# Editing a nanobody against the strand and helix of pmt3/smt3

This site on the fungal ubiquitin-like protein pmt3/smt3 posed a mixed chemical problem. A strand with available backbone hydrogen-bonding groups lay beside a helix, and hydrophobic side chains sat among positively charged ones, so covering one kind of group meant approaching the other. Every structure and effect on binding described here was computed, not measured.

Target sequence: MNDERSNASEEREEKKPVSTEHVNLKDGNEVFFKIKRGTALKKLMETYCERQGKNMAAVRFLVDGERIQPTQSPEDLDMEDGDTIEVMM

Starting nanobody: QVKLQQSGGGLVQPGGSLRLSCAASESTIADHTHGWYRQAPGNQRELVATISPSGRTNYADSVKGRFTISRDNAKNTVYLQMNNLEPGDTAVYYCNLKEKITSFLWALYWGQGTQVTVSS

In silico complex, binder last:
């Protein structure tokens, strides 16, 4: 809890009813993100691909062996803190 | 890609002091929130201290008044000064960078960990 004002509420929103999840992407190595549970995973997937030099069209993202869609959120997928998204080429 | 290189840990007697360092490459430390976390065997990782881009700091209650987080922008390095160390401070210490991607998404980077041991 670093700030209690609305200007810094992005960190406080992480600690209020809208909970955050630590999400690990695994493709040989782990890449770490923190995301609010209700947030669509599209930007996380795009950011991962951009930084790993991967083409998003050539990559599949899996939770519990099932391909996920960019419009889904951790909440939609019933993900828990520390859960892993597998990245397959 | 961002890399965080830690140094400065070791063995110290109760009441002693240590300074931990976390040197960043391929990022500017003043633009991001940095933190120090620690994990003792058998425990969950816990937050110790943070410093925001504006320089605002926050501390865990267990270390207030004894630990100070700071940064040196010219050396692109974040520090944790630990004074009056107690056996309960024994842990592996990790520095962390939280890069804001959006208001709802952050990329996290971790240092390799530094052992601090306070032996009675």
């Amino acid at each position: 809890m670093n700030d209690e004002r609305s200007n810094a509420s992005e960190e406080r929103e992480e600690k209020k009813p809208v909970s955050t999840e630590h999400v690990n992407l695994k493709d040989g190595n782990e890449v770490f993100f923190k995301i609010k549970r209700g947030t669509a995973l599209k930007k996380l997937m795009e950011t991962y691909c951009e930084r790993q030099g991967k083409n998003m069209a050539a990559v599949r993202f899996l939770v519990d062996g099932e391909r996920i869609q960019p419009t889904q959120s951790p909440e939609d997928l019933d993900m828990e803190d520390g859960d892993t998204i597998e990245v397959m080429m | 890609q961002v890399k965080l290189q830690q140094s400065g840990g070791g063995l110290v007697q109760p009441g002693g002091s240590l300074r931990l360092s976390c040197a960043a490459s391929e990022s500017t430390i003043a633009d991001h929130t940095h933190g120090w976390y620690r994990q003792a065997p058998g425990n969950q990782r816990e937050l110790v201290a943070t410093i925001s881009p504006s320089g605002r700091t926050n501390y865990a209650d267990s270390v207030k008044g004894r630990f100070t987080i700071s940064r040196d922008n010219a050396k692109n390095t974040v520090y944790l000064q630990m004074n009056n160390l107690e056996p309960g401070d024994t842990a592996v210490y990790y520095c962390n960078l939280k890069e804001k991607i959006t208001s709802f998404l952050w990329a996290l980077y971790w240092g390799q960990g530094t052992q601090v041991t306070v032996s009675s």

Numbering ran sequentially along each chain, without an antibody scheme. The binder's CDR3 loop lay along the target strand, where binder F104, W106 and L108 made backbone hydrogen bonds to target K36, K34 and F32, respectively. Toward the helix, binder I101 and T102 touched target K43, while binder E99 and Y109 engaged target R51. Each variant was made from, and compared with, the incumbent, the best design so far.

## CDR3 along the target strand

With L108W, predicted binding was far weaker. Besides its backbone bond, the leucine had rested against target F32, F33 and K34, whereas the tryptophan variant could not be placed reliably. The large, rigid indole may not have fitted so close to the paired backbones.

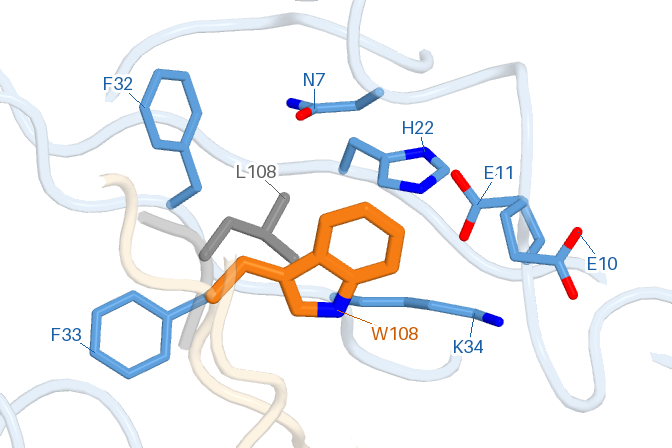
Binder edit L108W near target H22, F32, F33 and K34, with the old side chain gray, the new one orange and target residues blue. Throughout, dashed lines are the polar contacts of just the one model drawn; only those that persist from model to model count as bonds in the text.

S103F weakened predicted binding. Serine and phenylalanine both only grazed target K36, so the contacts did not explain the loss.

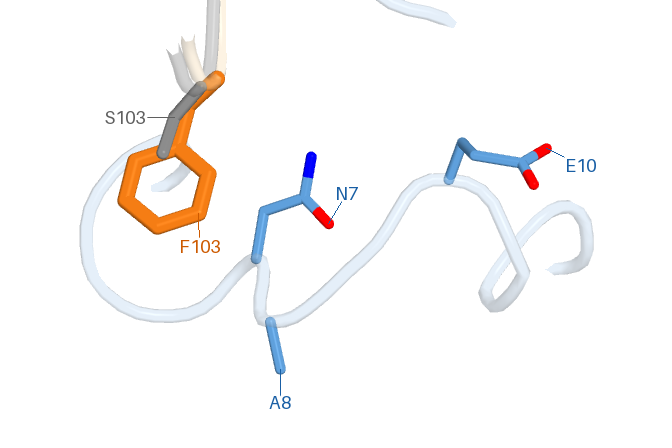
Binder edit S103F with target N7, A8 and E10.

L108V left predicted binding about the same, and leucine was retained. Valine kept the backbone bond to target F32 and the packing against F32, F33 and K34, while binder K98 gained a contact with target K34. A somewhat smaller aliphatic side chain apparently covered this patch adequately.

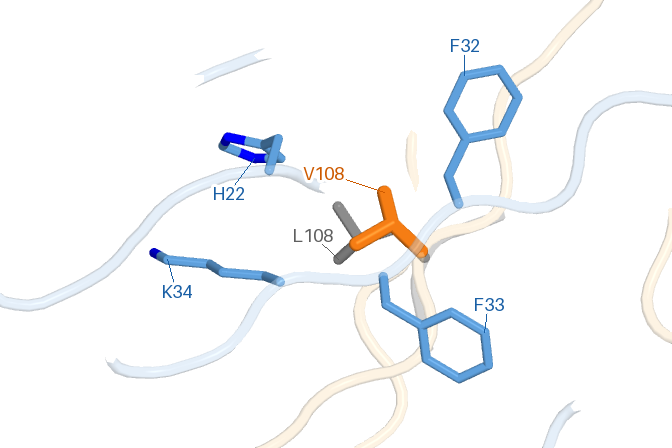
Binder edit L108V beside target H22, F32, F33 and K34.

Predicted binding was much weaker after L105Y. The leucine had nestled between target F33 and I35 on the strand and K43 and L44 on the helix. Tyrosine gave no dependable arrangement of the complex, suggesting that this groove had too little room for an aromatic ring.

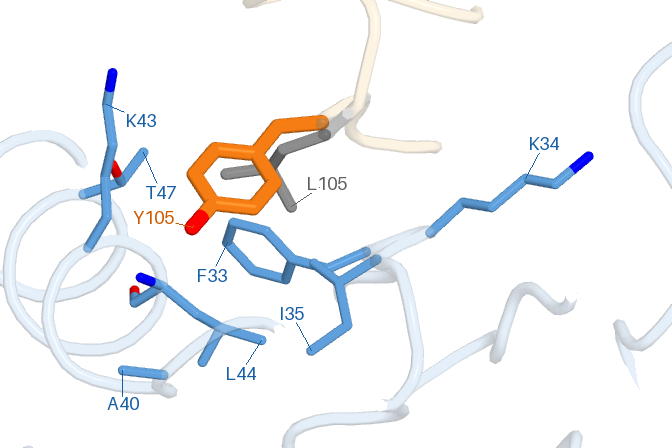
Binder edit L105Y among target F33, I35, K43, L44 and T47.

L108P made predicted binding far weaker. Leucine's backbone had bonded to target F32, but with proline the binder's position became uncertain. Proline lacks an amide hydrogen and restricts backbone shape, and either property could have disrupted the pairing.

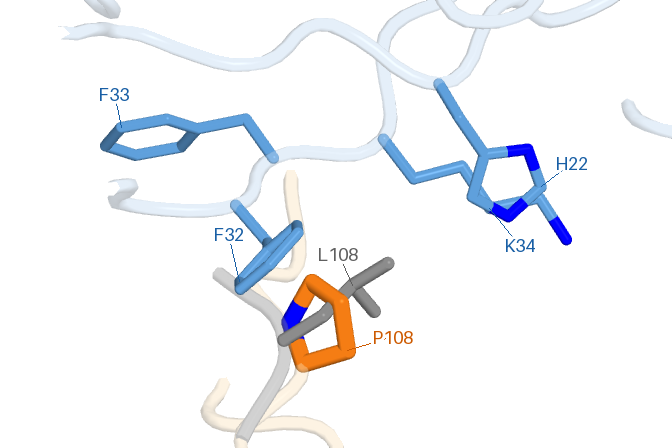
Binder edit L108P, laid onto the earlier design's pose, with target H22, F32, F33 and K34.

## CDR2 and the contact at target F32

R56H made little difference to predicted binding and was not kept. Neither residue at this CDR2 position touched the target consistently. Binder T102 lost its contact with target K43, at no evident cost.

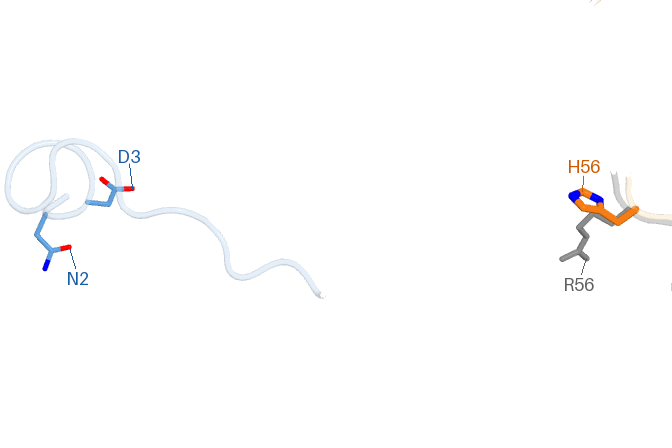
Binder edit R56H with target N2 and D3.

After R56I, predicted binding was essentially unchanged, and the incumbent stood. Isoleucine, like arginine and histidine, found no lasting partner, which probably explained the tolerance for such different chemistries.

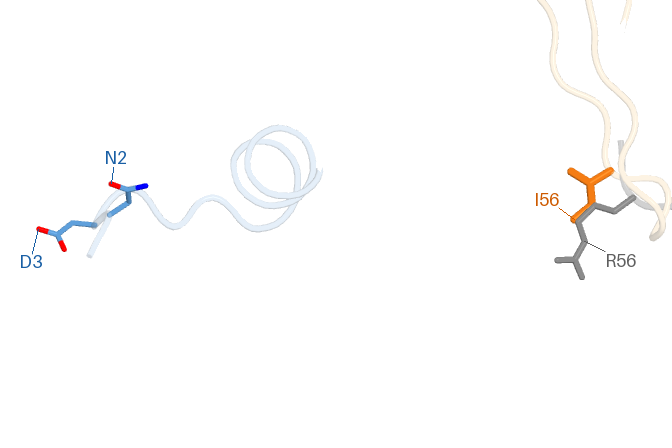
Binder edit R56I with target N2 and D3.

For N58K+L108Y, predicted binding was far weaker. Binder N58 had made no persistent contact, whereas L108 had lain on the target strand, and the variant had no trustworthy placement. Ring bulk at 108 was the likelier cause, given the tryptophan result, but the edits were not separated.

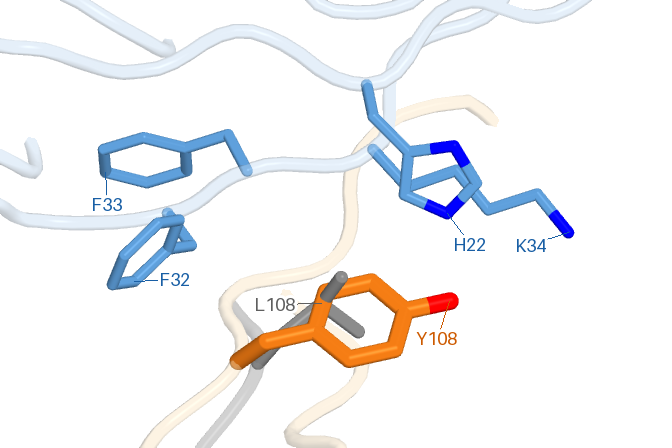
Binder edit L108Y beside target H22, F32, F33 and K34.

L108R gave much weaker predicted binding. Leucine's packing against target F32, F33 and K34 gave way to a poorly defined complex. Arginine's length, and its positive charge near target K34, plausibly made it a poor substitute. The starting design remained the incumbent.

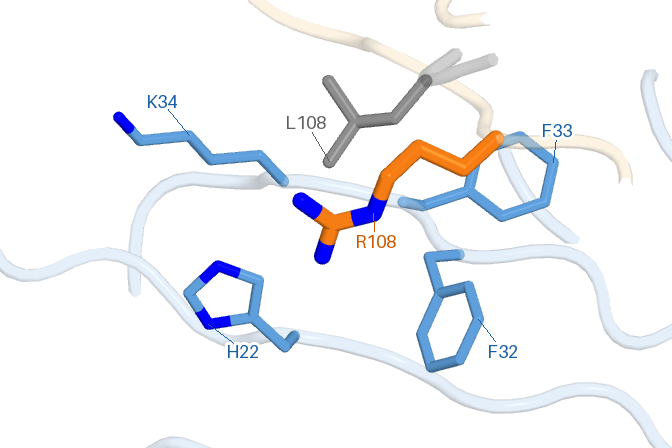
Binder edit L108R beside target H22, F32, F33 and K34.

## The strand lysines and the neighbouring groove

With F104D, predicted binding was stronger, and this variant became the incumbent. Aspartate preserved phenylalanine's backbone bond to target K36 and its packing against K36 and T39, then added a salt bridge to K36 and a hydrogen bond to T39. The binder shifted, and its W106 lost contact with target K36. A carboxylate seemed to suit the lysine amine and threonine hydroxyl better than a nonpolar ring had.

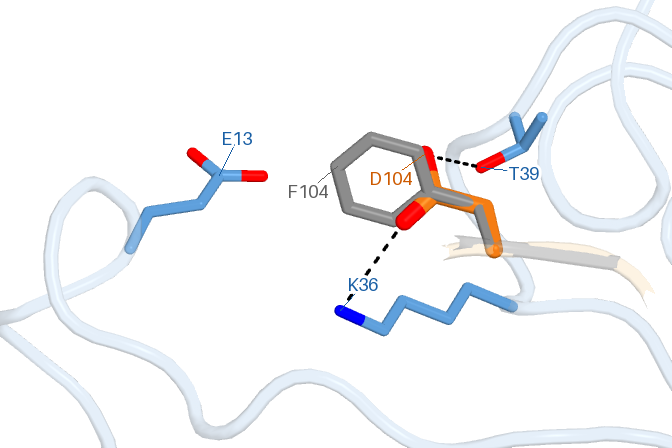
Binder edit F104D with target E13, K36 and T39.

L105F+Y109R left predicted binding far weaker. Binder L105 had occupied the groove and Y109 had hydrogen-bonded to target R51, but the variant could not be positioned with confidence. Phenylalanine may have crowded the groove, as suspected for tyrosine, and arginine may have repelled R51. Neither edit could be blamed alone.

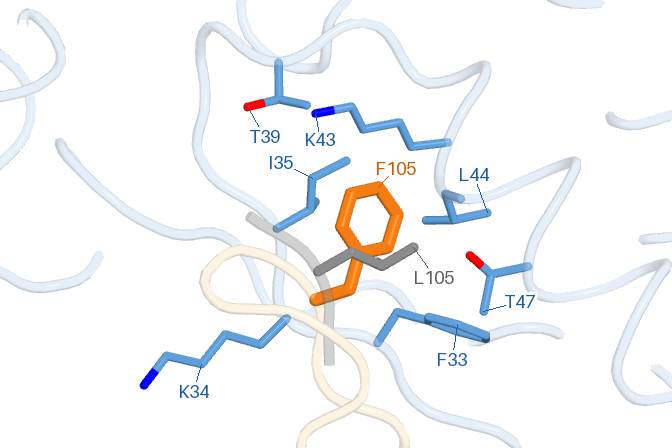
Binder edit L105F among target F33, I35, K43, L44 and T47.

Predicted binding was much weaker for D104L+W106M. Leucine could not reproduce aspartate's polar bonds to target K36 and T39, and methionine replaced the broad ring of a residue that had lain against target K34. Either loss might have mattered, and no reliable structure emerged to distinguish them.

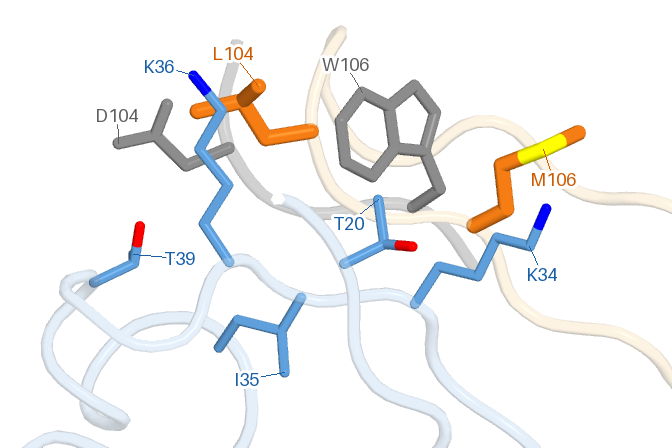
Binder edits D104L+W106M with target T20, K34, I35, K36 and T39.

K98E strengthened predicted binding and was carried forward with F104D. The binder's lysine had held a positive charge close to target K34, whereas glutamate formed a salt bridge with it as the binder repositioned. Turning a repulsion into an attraction was the likely source of the gain.

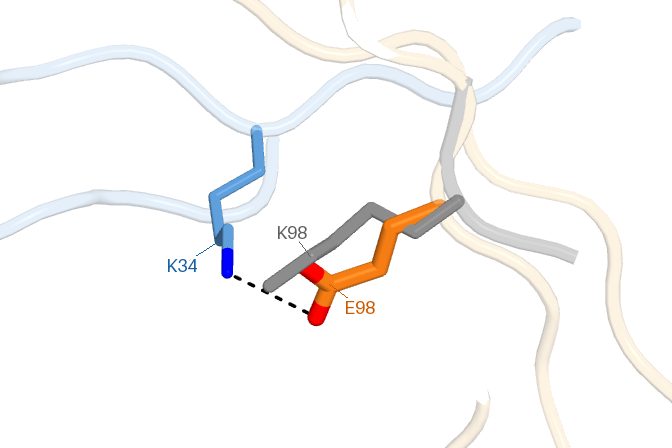
Binder edit K98E beside target K34.

## Between target F33 and the helix

A107Q+L108G gave weaker predicted binding. In a shifted complex, glutamine kept alanine's contact with target F33, reached V31 and hydrogen-bonded to R51. Glycine retained the backbone bond to target F32 but gave up leucine's packing, which by then covered target H22 as well as F32, F33 and K34. Lost packing and added flexibility may have outweighed the new contacts, although neither edit was tried alone.

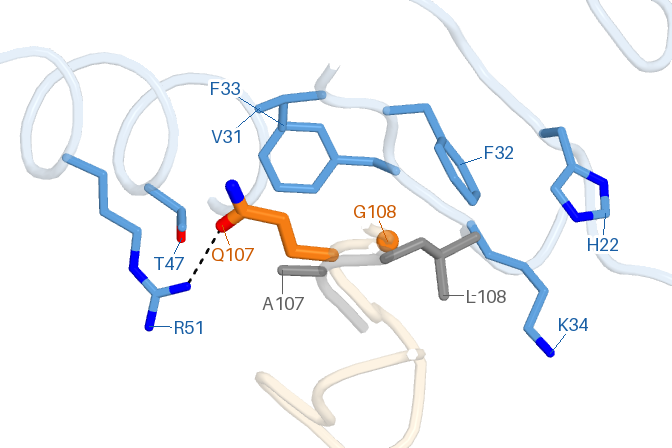
Binder edits A107Q+L108G with target H22, V31, F32, F33, K34 and R51.

After I101Y, predicted binding was weaker. Isoleucine had leaned on target K43, while tyrosine met T47, one helical turn along. The new contact apparently did not compensate for the old one.

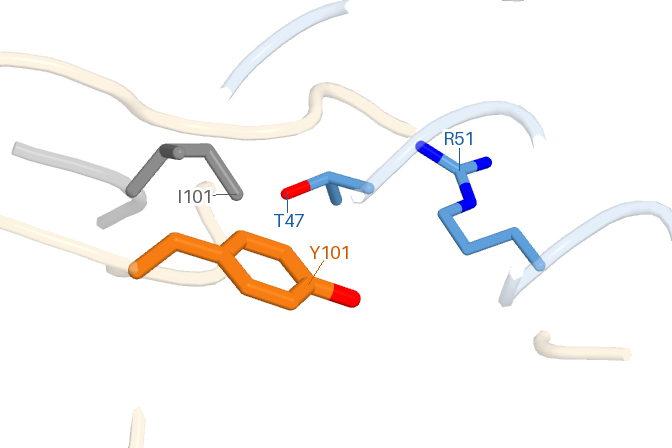
Binder edit I101Y, with the old binder laid onto the new pose, beside target T47 and R51.

## CDR1 and the rim near target K36

With I29V+S103D, predicted binding was stronger, and both edits were kept. Binder position 29 in CDR1 had no stable target contact before or after, and aspartate at 103 only brushed target K36, as serine had. The contacts therefore left the gain unexplained. Longer-range attraction to the lysine was possible, and phenylalanine at 103 would have offered none, but the credit could not be assigned to either edit.

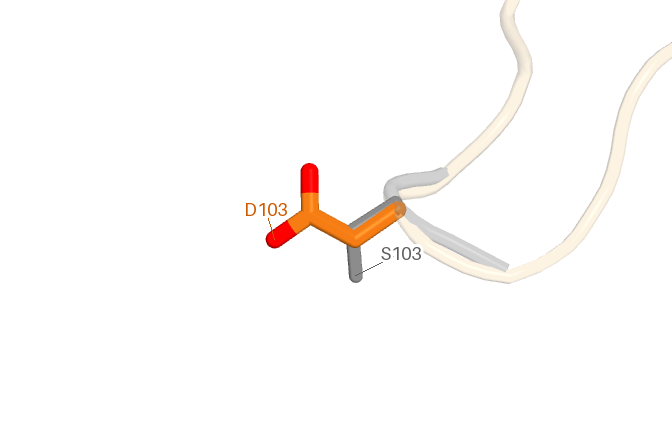
Binder edit S103D, with no target residue close enough to be drawn.

## The whole interface

The best design carried I29V+K98E+S103D+F104D. Its predicted binding was far stronger than that of the starting nanobody, and its interface was modelled with confidence.

Final nanobody: QVKLQQSGGGLVQPGGSLRLSCAASESTVADHTHGWYRQAPGNQRELVATISPSGRTNYADSVKGRFTISRDNAKNTVYLQMNNLEPGDTAVYYCNLEEKITDDLWALYWGQGTQVTVSS

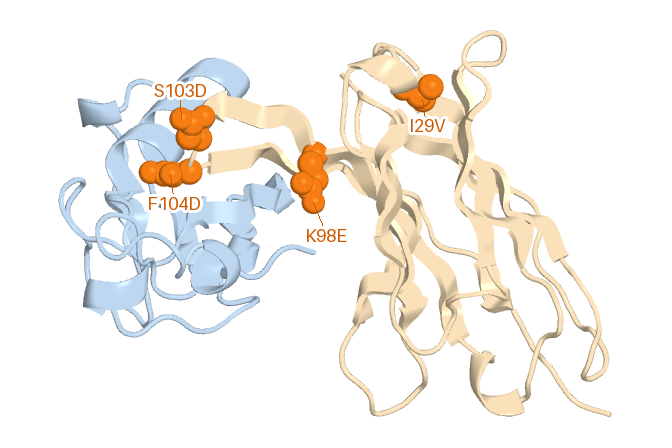
The final complex, with the target pale blue, the binder pale orange and the side chains that differ from the start as orange spheres.

The predictions favored a CDR3 whose backbone at 104, 106 and 108 paired with the target strand, with acidic side chains facing the basic residues around it. Binder E98 met target K34, binder D104 met target K36 and T39, and the unedited binder E99 met target R51. Binder V29 and D103 were supported only as a pair, and CDR2 position 56 was indifferent to the edits tried.

For packing, the predictions favored branched aliphatic side chains: leucine at binder 105 in the groove, leucine or valine at 108 on the strand, and isoleucine at 101 against the helix. Binder T102, W106, A107, Y109 and framework W110 completed the interface, though their individual requirements were not isolated. The changes to avoid were aromatic rings at binder 101, 103, 105 or 108, proline or arginine at 108 and probably glycine too, and a positive charge facing target K34.